Q: What is the target?

A: RsmD, a bacterial enzyme that methylates guanine 966 of 16S ribosomal RNA. The binder is a 65-residue minibinder.

Q: Here are the starting sequences.

Target: MIRVISGIYKGKRLKRVQSVLVRPMPDKLKEALFNIIREDVRGSVFLDGFAGTGSVGIEALSRGAEDVVFIDEYYQAVKVIKANLAKCEAEAKAWVIRKDFNRAIIQLANKEKTFDVIFLDPPYKYLDERNPLKVIMKREVLKPGGKVILRHFFKTKFEAKYFKLKRKVTIGDDTICIYV

Binder: MLGRMTPAEFQRAKQETDAETDLEDKAAVELFGMDPAEMSDDDYAALLKSDEFDALLDAVDDLFQ

Here is the predicted structure of the unmutated complex.
Amino acid sequence: MIRVISGIYKGKRLKRVQSVLVRPMPDKLKEALFNIIREDVRGSVFLDGFAGTGSVGIEALSRGAEDVVFIDEYYQAVKVIKANLAKCEAEAKAWVIRKDFNRAIIQLANKEKTFDVIFLDPPYKYLDERNPLKVIMKREVLKPGGKVILRHFFKTKFEAKYFKLKRKVTIGDDTICIYV
Amino acid sequence: MLGRMTPAEFQRAKQETDAETDLEDKAAVELFGMDPAEMSDDDYAALLKSDEFDALLDAVDDLFQ
Repeated sequence: MIRVISGIYKGKRLKRVQSVLVRPMPDKLKEALFNIIREDVRGSVFLDGFAGTGSVGIEALSRGAEDVVFIDEYYQAVKVIKANLAKCEAEAKAWVIRKDFNRAIIQLANKEKTFDVIFLDPPYKYLDERNPLKVIMKREVLKPGGKVILRHFFKTKFEAKYFKLKRKVTIGDDTICIYV
Repeated sequence: MLGRMTPAEFQRAKQETDAETDLEDKAAVELFGMDPAEMSDDDYAALLKSDEFDALLDAVDDLFQ
């Protein structure tokens, strides 16, 4: 069972996506993430870029984010995200987009939406073929002073080209990278 | 050079996205005979690789561009 750890929705239980296509976000990793970005979340415009259950984006809303955009291309994930938002009564500050990540970023850029914090938890193999940082940089959807956060398996080889790596933390089998 | 999206712009963009998603869902049910969210992982993976689904997504994207 996934739950909101802190903030105005603390203790709310979230539905999970029952699929090997959606990687879970363990509570320990989510706690560590929000301890690292604690000062960046309140009042922020936040992107949950491969949202899955929406756990990270909902946690950001709970901790005072201004609004959150959730992107996931998987139909089951989007249904779960919307159900979880309804359960928290958080729909007014949430914008859910079911698209390929690159297409979603282009749409957001065309609508002049930009973000203070972008969280990226791409599925298994995604980083073998694609660099999600490229479209973020090229379409300028990160606000000045903003941060891009990437989660990957600790053994994943990933070349960060478009942003400067500021911090890298490994927790269990997961690595959290913070780019600026 | 634009700053933040206004609340009205945010809600309008959200409504447009919801309408696009609703259209895609209806078209997918008609094309495949079931809601893609109810497919097994194997069937869904095959769907994502199909030419018919790619054409569907492109057609819907064109309507909302």

Where does the binder sit?

A: Its first helix lies along the target's strand around Trp95, its second meets Tyr74 and Tyr75, and its third faces Arg103. All structures and binding outcomes here are computed, not measured. Each trial makes substitutions in the template, the best binder so far.

Q: Compared with the template, does P36E improve predicted binding?

A: No, it declines. The binder's Pro36, in the loop after the first helix, rests against the target's Tyr75. Glutamate may lose both that nonpolar fit and proline's rigidity, but the variant's pose is too uncertain to tell.

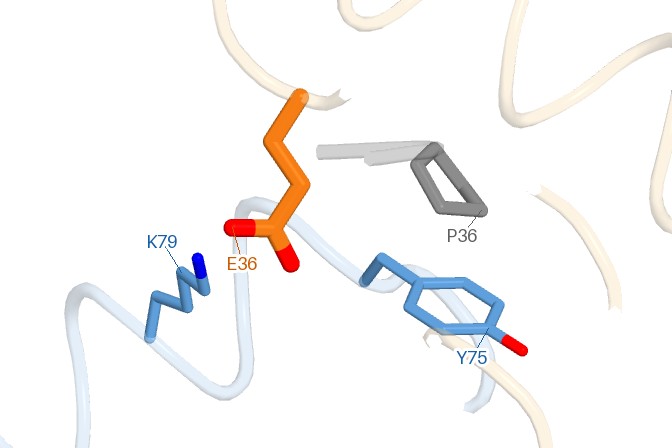
P36E laid onto the earlier pose near Tyr75 and Lys79, with the old side chain gray, the new one orange and target residues blue. Only one of the repeated predictions is pictured each time, with dashes for its possible hydrogen bonds; the text goes by what most predictions agree on, which may be fewer bonds.

Q: Hypothetically, would F10M with E16Q make binding worse or better?

A: Worse, by prediction. In the binder's first helix, Phe10 packs against the target's Asp67, Lys93, Ala94, Trp95 and Lys113, while Glu16 forms a salt bridge with Lys111. The pair removes an aromatic ring and a charge. No reliable pose emerges, and either loss could be responsible.

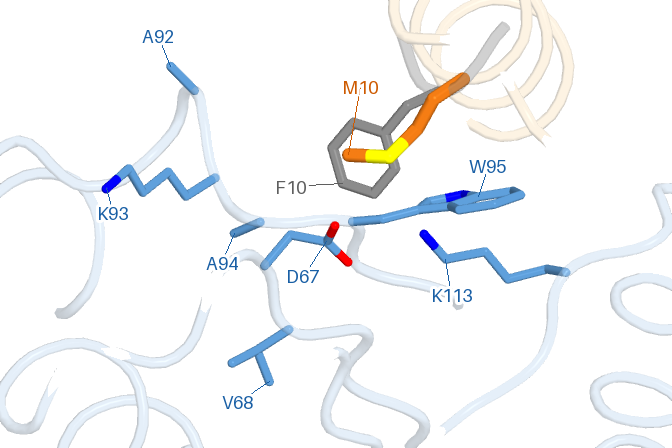
F10M beside the target's Asp67, Trp95 and Lys113.

Q: Is predicted binding preserved, improved or reduced following E24D?

A: Reduced. Glu24, in the binder's first helix, pairs with the target's Arg98. Aspartate keeps the charge but is shorter and less suited to helices. The variant cannot be placed with confidence, so the cause stays open.

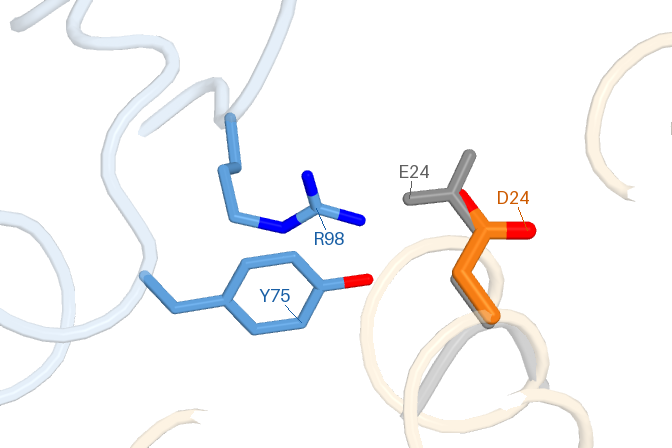
E24D laid onto the earlier pose near the target's Tyr75 and Arg98.

Q: What are D35W and D61Y together likely to do to binding?

A: Likely nothing, going by the prediction. The binder's loop residue 35 gives up a salt bridge to the target's Lys79, and tryptophan finds no lasting partner. In the third helix, Tyr61 packs against the target's Lys99 and Arg103 where aspartate paired with their charges. Gains and losses may cancel, and the template stays.

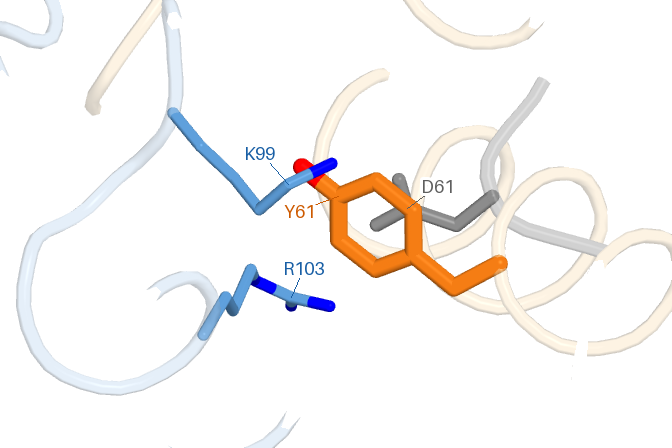
D61Y beside the target's Lys99 and Arg103.

Q: Is binding preserved in the variant with M5I and D35K?

A: No, it is predicted to fall sharply. Met5, in the binder's opening loop, lies against the target's Trp95, Lys111 and Lys113. Branched isoleucine may fit poorly there, and lysine at 35 could repel the target's Lys79. Without a trustworthy pose, both remain guesses.

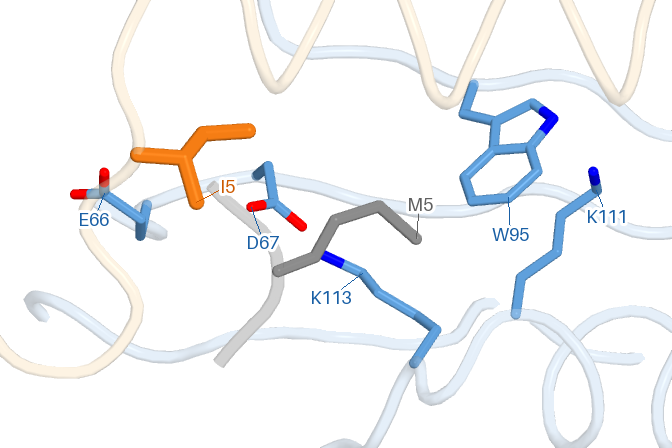
M5I laid onto the earlier pose near the target's Trp95, Lys111 and Lys113.

Q: Does the M1D version improve on the template?

A: Yes, predicted binding improves. Met1, at the binder's tip, has no stable partner, whereas aspartate forms a salt bridge with the target's Lys143, a plausible source of the gain. Farther off, the target's Arg98 loses its bridge to the binder's Glu24 but gains contacts with Thr21 and Tyr44. M1D enters the template.

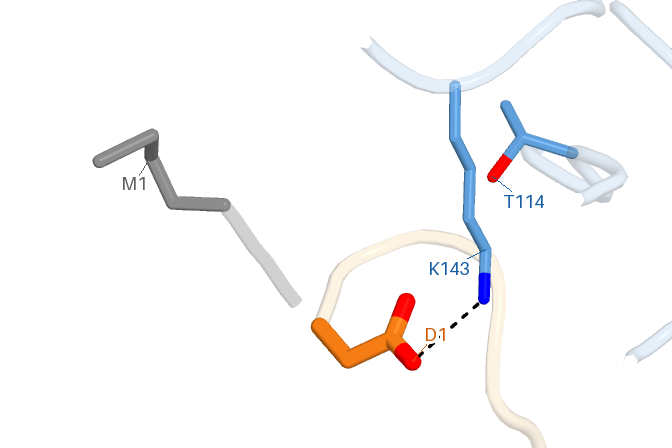
M1D near the target's Thr114 and Lys143, with the old binder laid onto the new pose.

Q: Would F10R make this binder worse or better?

A: Worse, in the model. Arginine replaces the ring that nestles between the target's Trp95 and its neighbors. The new pose is doubtful, but this lone substitution suggests that the patch prefers a hydrophobic ring to a flexible, charged chain.

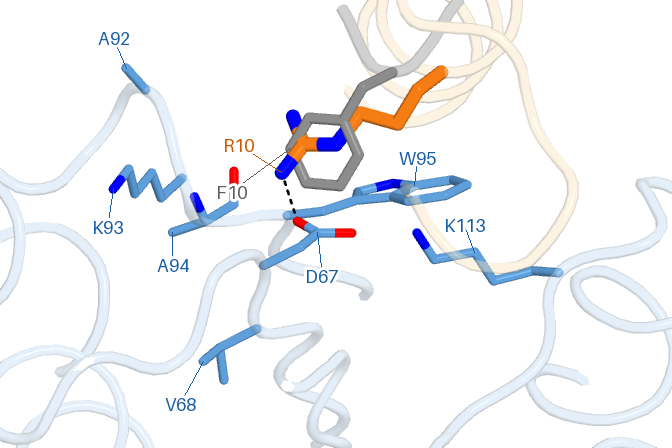
F10R beside the target's Asp67, Lys93 and Trp95.

Q: Is binding preserved, improved or reduced following L2T with E24Q?

A: Improved, as computed. The binder's loop residue 2 only grazes the target before and after. Glu24, by now paired with the target's Lys99, becomes a glutamine that just brushes Arg98. The binder's Asp18 regains a bridge to the target's Lys82, but the contacts don't clearly explain the gain. Both substitutions are kept.

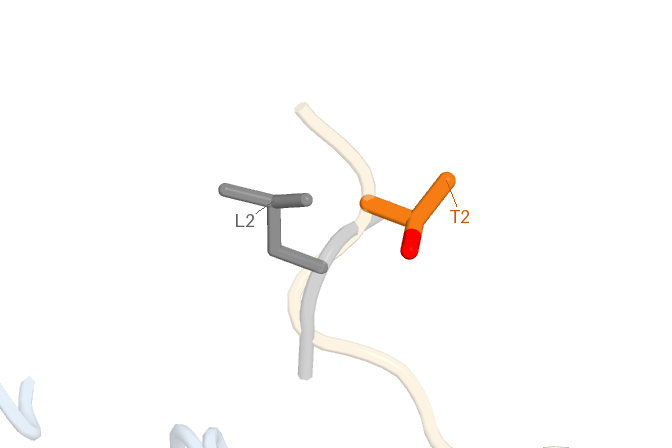
L2T, with no target residue close enough to draw.

Q: What is T21D likely to do to binding?

A: The prediction is that it enhances it. In the binder's first helix, Thr21 skims the target's Arg98, and aspartate lightly touches both Arg98 and Lys82. No salt bridge forms, though a negative charge near these positive side chains may help at a distance. T21D is carried forward.

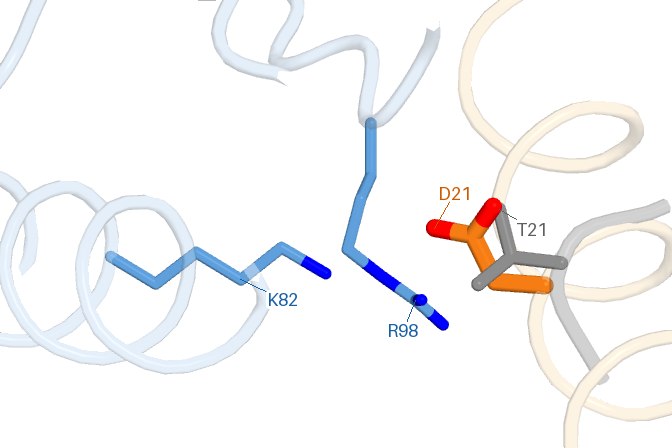
T21D beside the target's Lys82 and Arg98.

Q: Is binding preserved with M5L and F10A?

A: No, predicted binding drops steeply. The binder's Leu5 still reaches the target's Trp95 but loses Lys113, and Ala10 keeps none of the ring's contacts. The binder's Gln11 also loses its hydrogen bond to the target's Ala92 backbone. The vacated patch is a likely cause, though the two substitutions can't be separated.

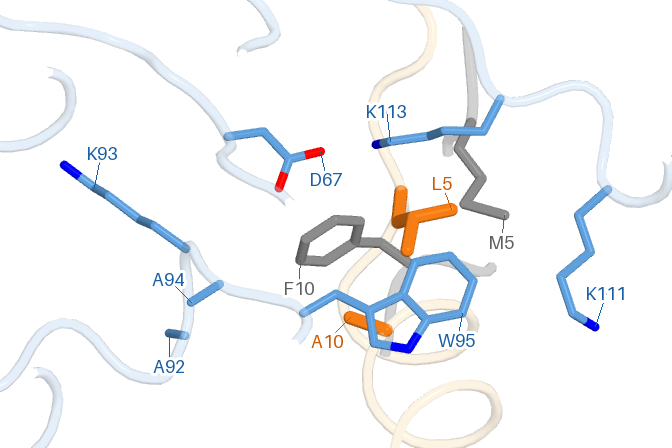
F10A and M5L near the target's Ala94, Trp95 and Lys113.

Q: Against the template, does L48F improve binding?

A: No, the predicted decline is large. Leu48, in the binder's second helix, fits against the target's Glu73 and Tyr74, while phenylalanine retains only Glu73. The binder's Leu57 also slips off the target's Arg103. The ring may be too bulky here, shifting the neighboring helix.

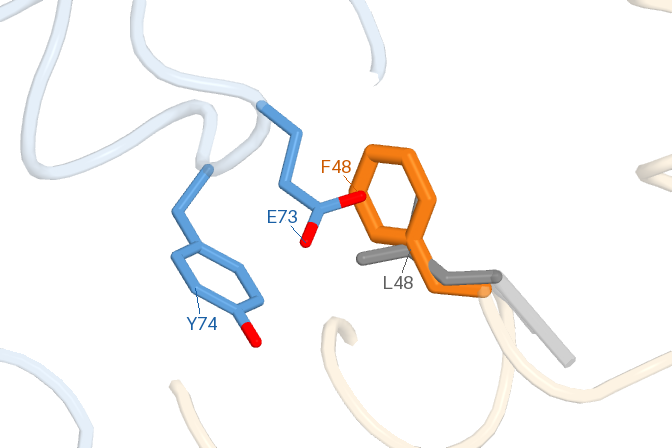
L48F beside the target's Glu73 and Tyr74.

Q: Would D21Q with Q24E make binding worse or better?

A: Much worse, by prediction. The binder's Gln21 packs against the target's Arg98 and Glu24 recovers its bridge to Lys99, while the binder's Asp18 loses Lys82. The pair undoes two substitutions from favorable trials, suggesting that where the negative charge sits matters more than making these closer contacts.

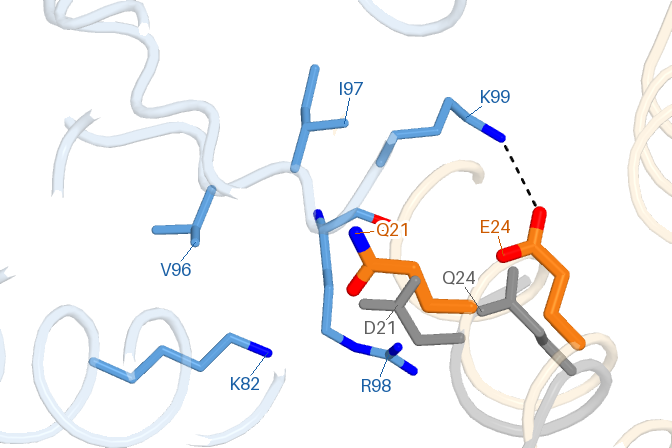
D21Q and Q24E near the target's Lys82, Arg98 and Lys99.

Q: Is binding preserved, improved or reduced following Q11M with E20D?

A: Greatly reduced, in the model. Both lie in the binder's first helix. Methionine cannot make Gln11's hydrogen bond to the target's Ala92 backbone, while Asp20 keeps the bridge to Lys99. The lost bond is the visible change, but the shorter acid may contribute.

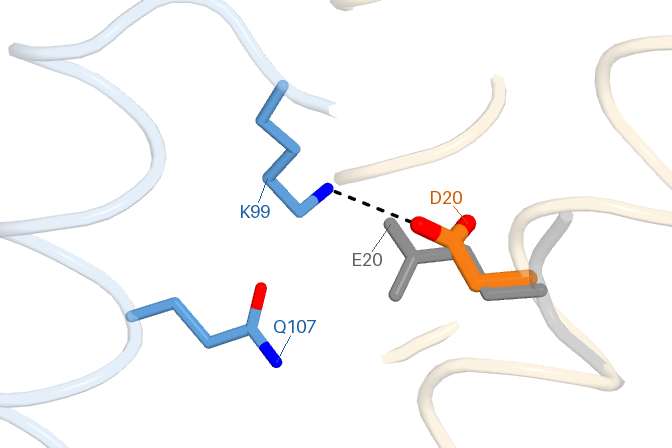
E20D beside the target's Lys99 and Gln107.

Q: What are L57A and Q65P likely to do?

A: Likely enhance binding, according to the prediction. In the binder's third helix, alanine still packs against the target's Arg103, as leucine did. The previously free last residue, now proline, skims the target's Gln107, Asn110 and Lys111, and the binder's Phe64 backbone gains a hydrogen bond to Gln107. This end may settle closer. Both join the template.

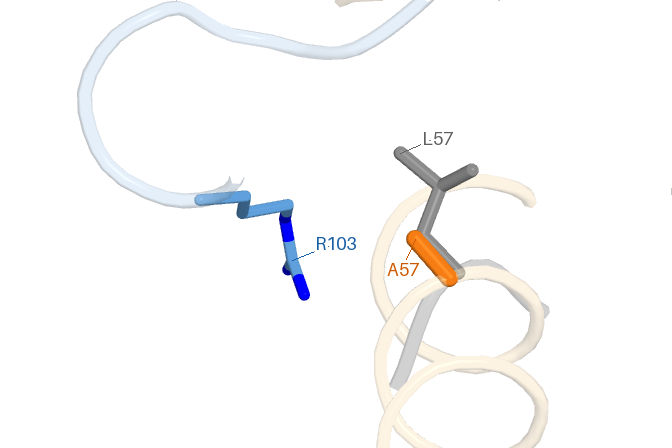
L57A beside the target's Arg103.

Q: Is binding preserved with K14D and E20D?

A: No, it is predicted to weaken greatly. The binder's Lys14 hydrogen-bonds to the target's backbone at Glu91 and Ala94 and packs against Ala94 and Trp95. Aspartate keeps Trp95 but bonds to the Val96 backbone instead. At 20, the shorter acid loses the target's Lys99 and Gln107. Reach seems to matter, though neither substitution is tested alone.

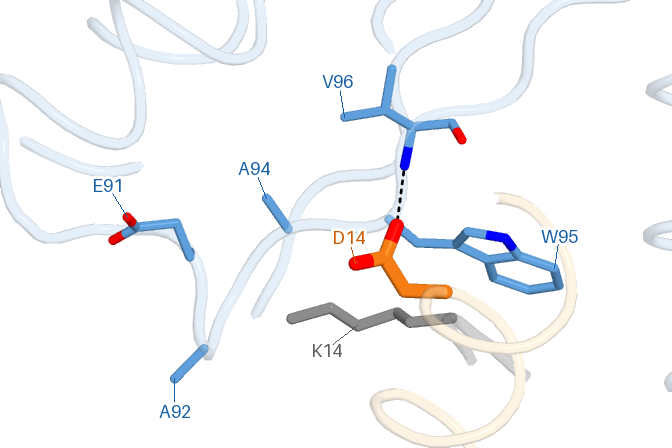
K14D near the target's Glu91, Ala94, Trp95 and Val96.

Q: Does the version with D41F and D54K improve on the template?

A: Yes, computed binding improves. In the binder's second helix, Asp41 hydrogen-bonds to the target's Ser19 and touches Leu21. Phenylalanine spreads across Val17, Ser19, Leu21, Val22, Tyr74 and Gln76, a largely nonpolar patch. In the third helix, Lys54 gives up a salt bridge to the target's Arg103. The ring is the more plausible contributor, but the two come as a pair, and both stay.

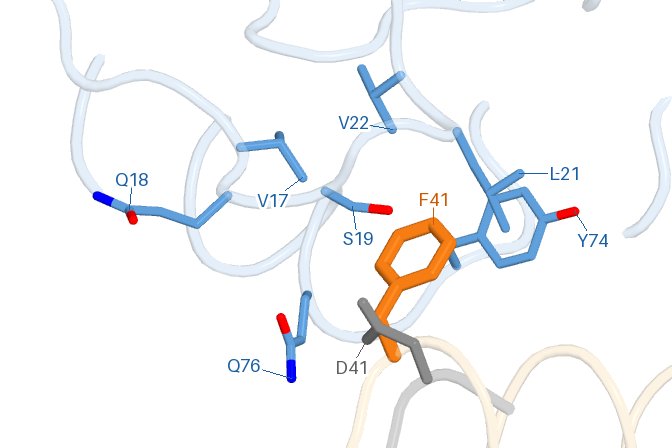
D41F among the target's Val17, Leu21, Val22 and Tyr74.

Q: Would D18L with A45S make binding worse or better?

A: Neither, as predicted. Leucine at 18 forfeits the binder's salt bridge to the target's Lys82, and serine at 45, in the second helix, loosens the contact with Tyr74. Neither interaction appears essential here. The template is unchanged.

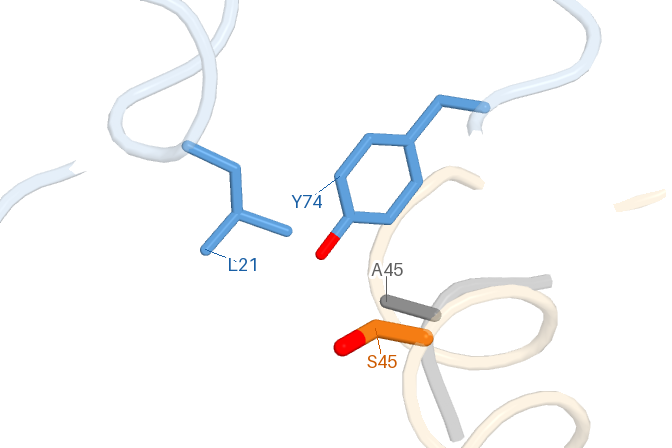
A45S near the target's Leu21 and Tyr74.

Q: Is binding preserved, improved or reduced following R4G with F10R?

A: Reduced, in the prediction. Glycine removes the salt bridge from the binder's opening loop to the target's Glu112. Arg10 pairs with the target's Asp67 and bonds to the Ala92 backbone, but leaves Trp95 and Lys113. The binder's Lys14 also loses its packing on Ala94 and Trp95. As with F10R alone, polar chemistry seems a poor replacement for the ring.

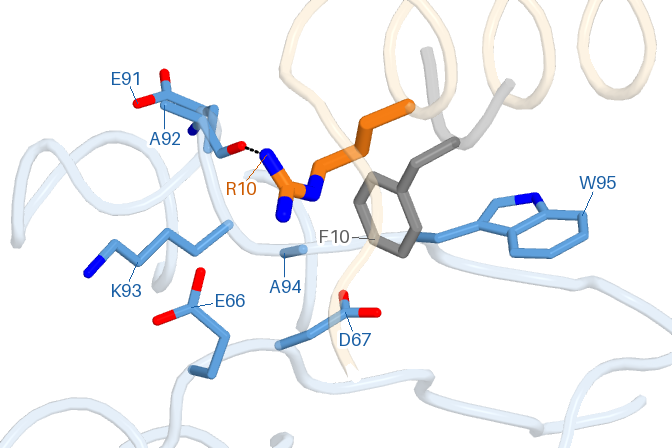
F10R near the target's Asp67, Ala92 and Trp95.

Q: Which design comes out best?

A: The template carrying M1D, L2T, T21D, E24Q, D41F, D54K, L57A and Q65P. Its interface is modelled with confidence, and its predicted binding is far better than the starting design's.

Final binder: DTGRMTPAEFQRAKQETDAEDDLQDKAAVELFGMDPAEMSFDDYAALLKSDEFKALADAVDDLFP

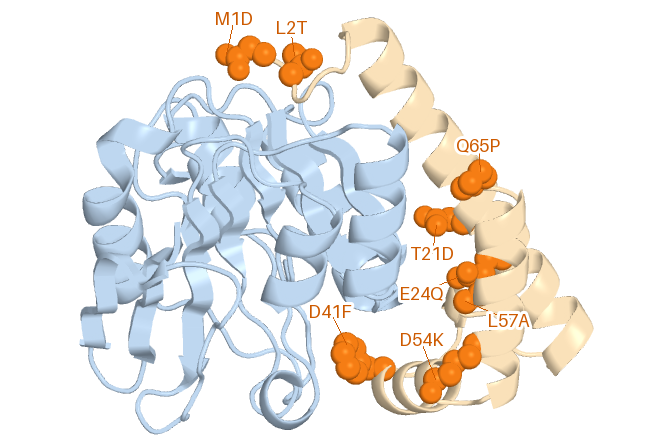
The final complex, with the target pale blue, the binder pale orange and side chains that differ from the start as orange spheres.

Q: What does this target want from a binder?

A: The predictions favor hydrophobic cover on two patches. The binder's Phe10 and Met5 enclose the target's Trp95 region. The binder's Phe41 covers the patch around the target's Leu21 and Tyr74, with Leu48 alongside and Pro36 against Tyr75.

They also favor long polar side chains, the binder's Gln11 and Lys14, that reach the target's backbone. Acids suit selected spots: the binder's Asp1 by the target's Lys143, Asp21 near Arg98, and Glu20 reaching Lys99 and Gln107. Neutral Gln24, small Ala57 and Pro65 are favored too, though their evidence comes from paired substitutions.

The predictions argue against replacing Phe10, enlarging Leu48 to phenylalanine, putting glutamate at 36, or shortening the side chains at 14, 20 and 24 to aspartate. Salt bridges are not equally valuable, since several disappear with no net predicted cost.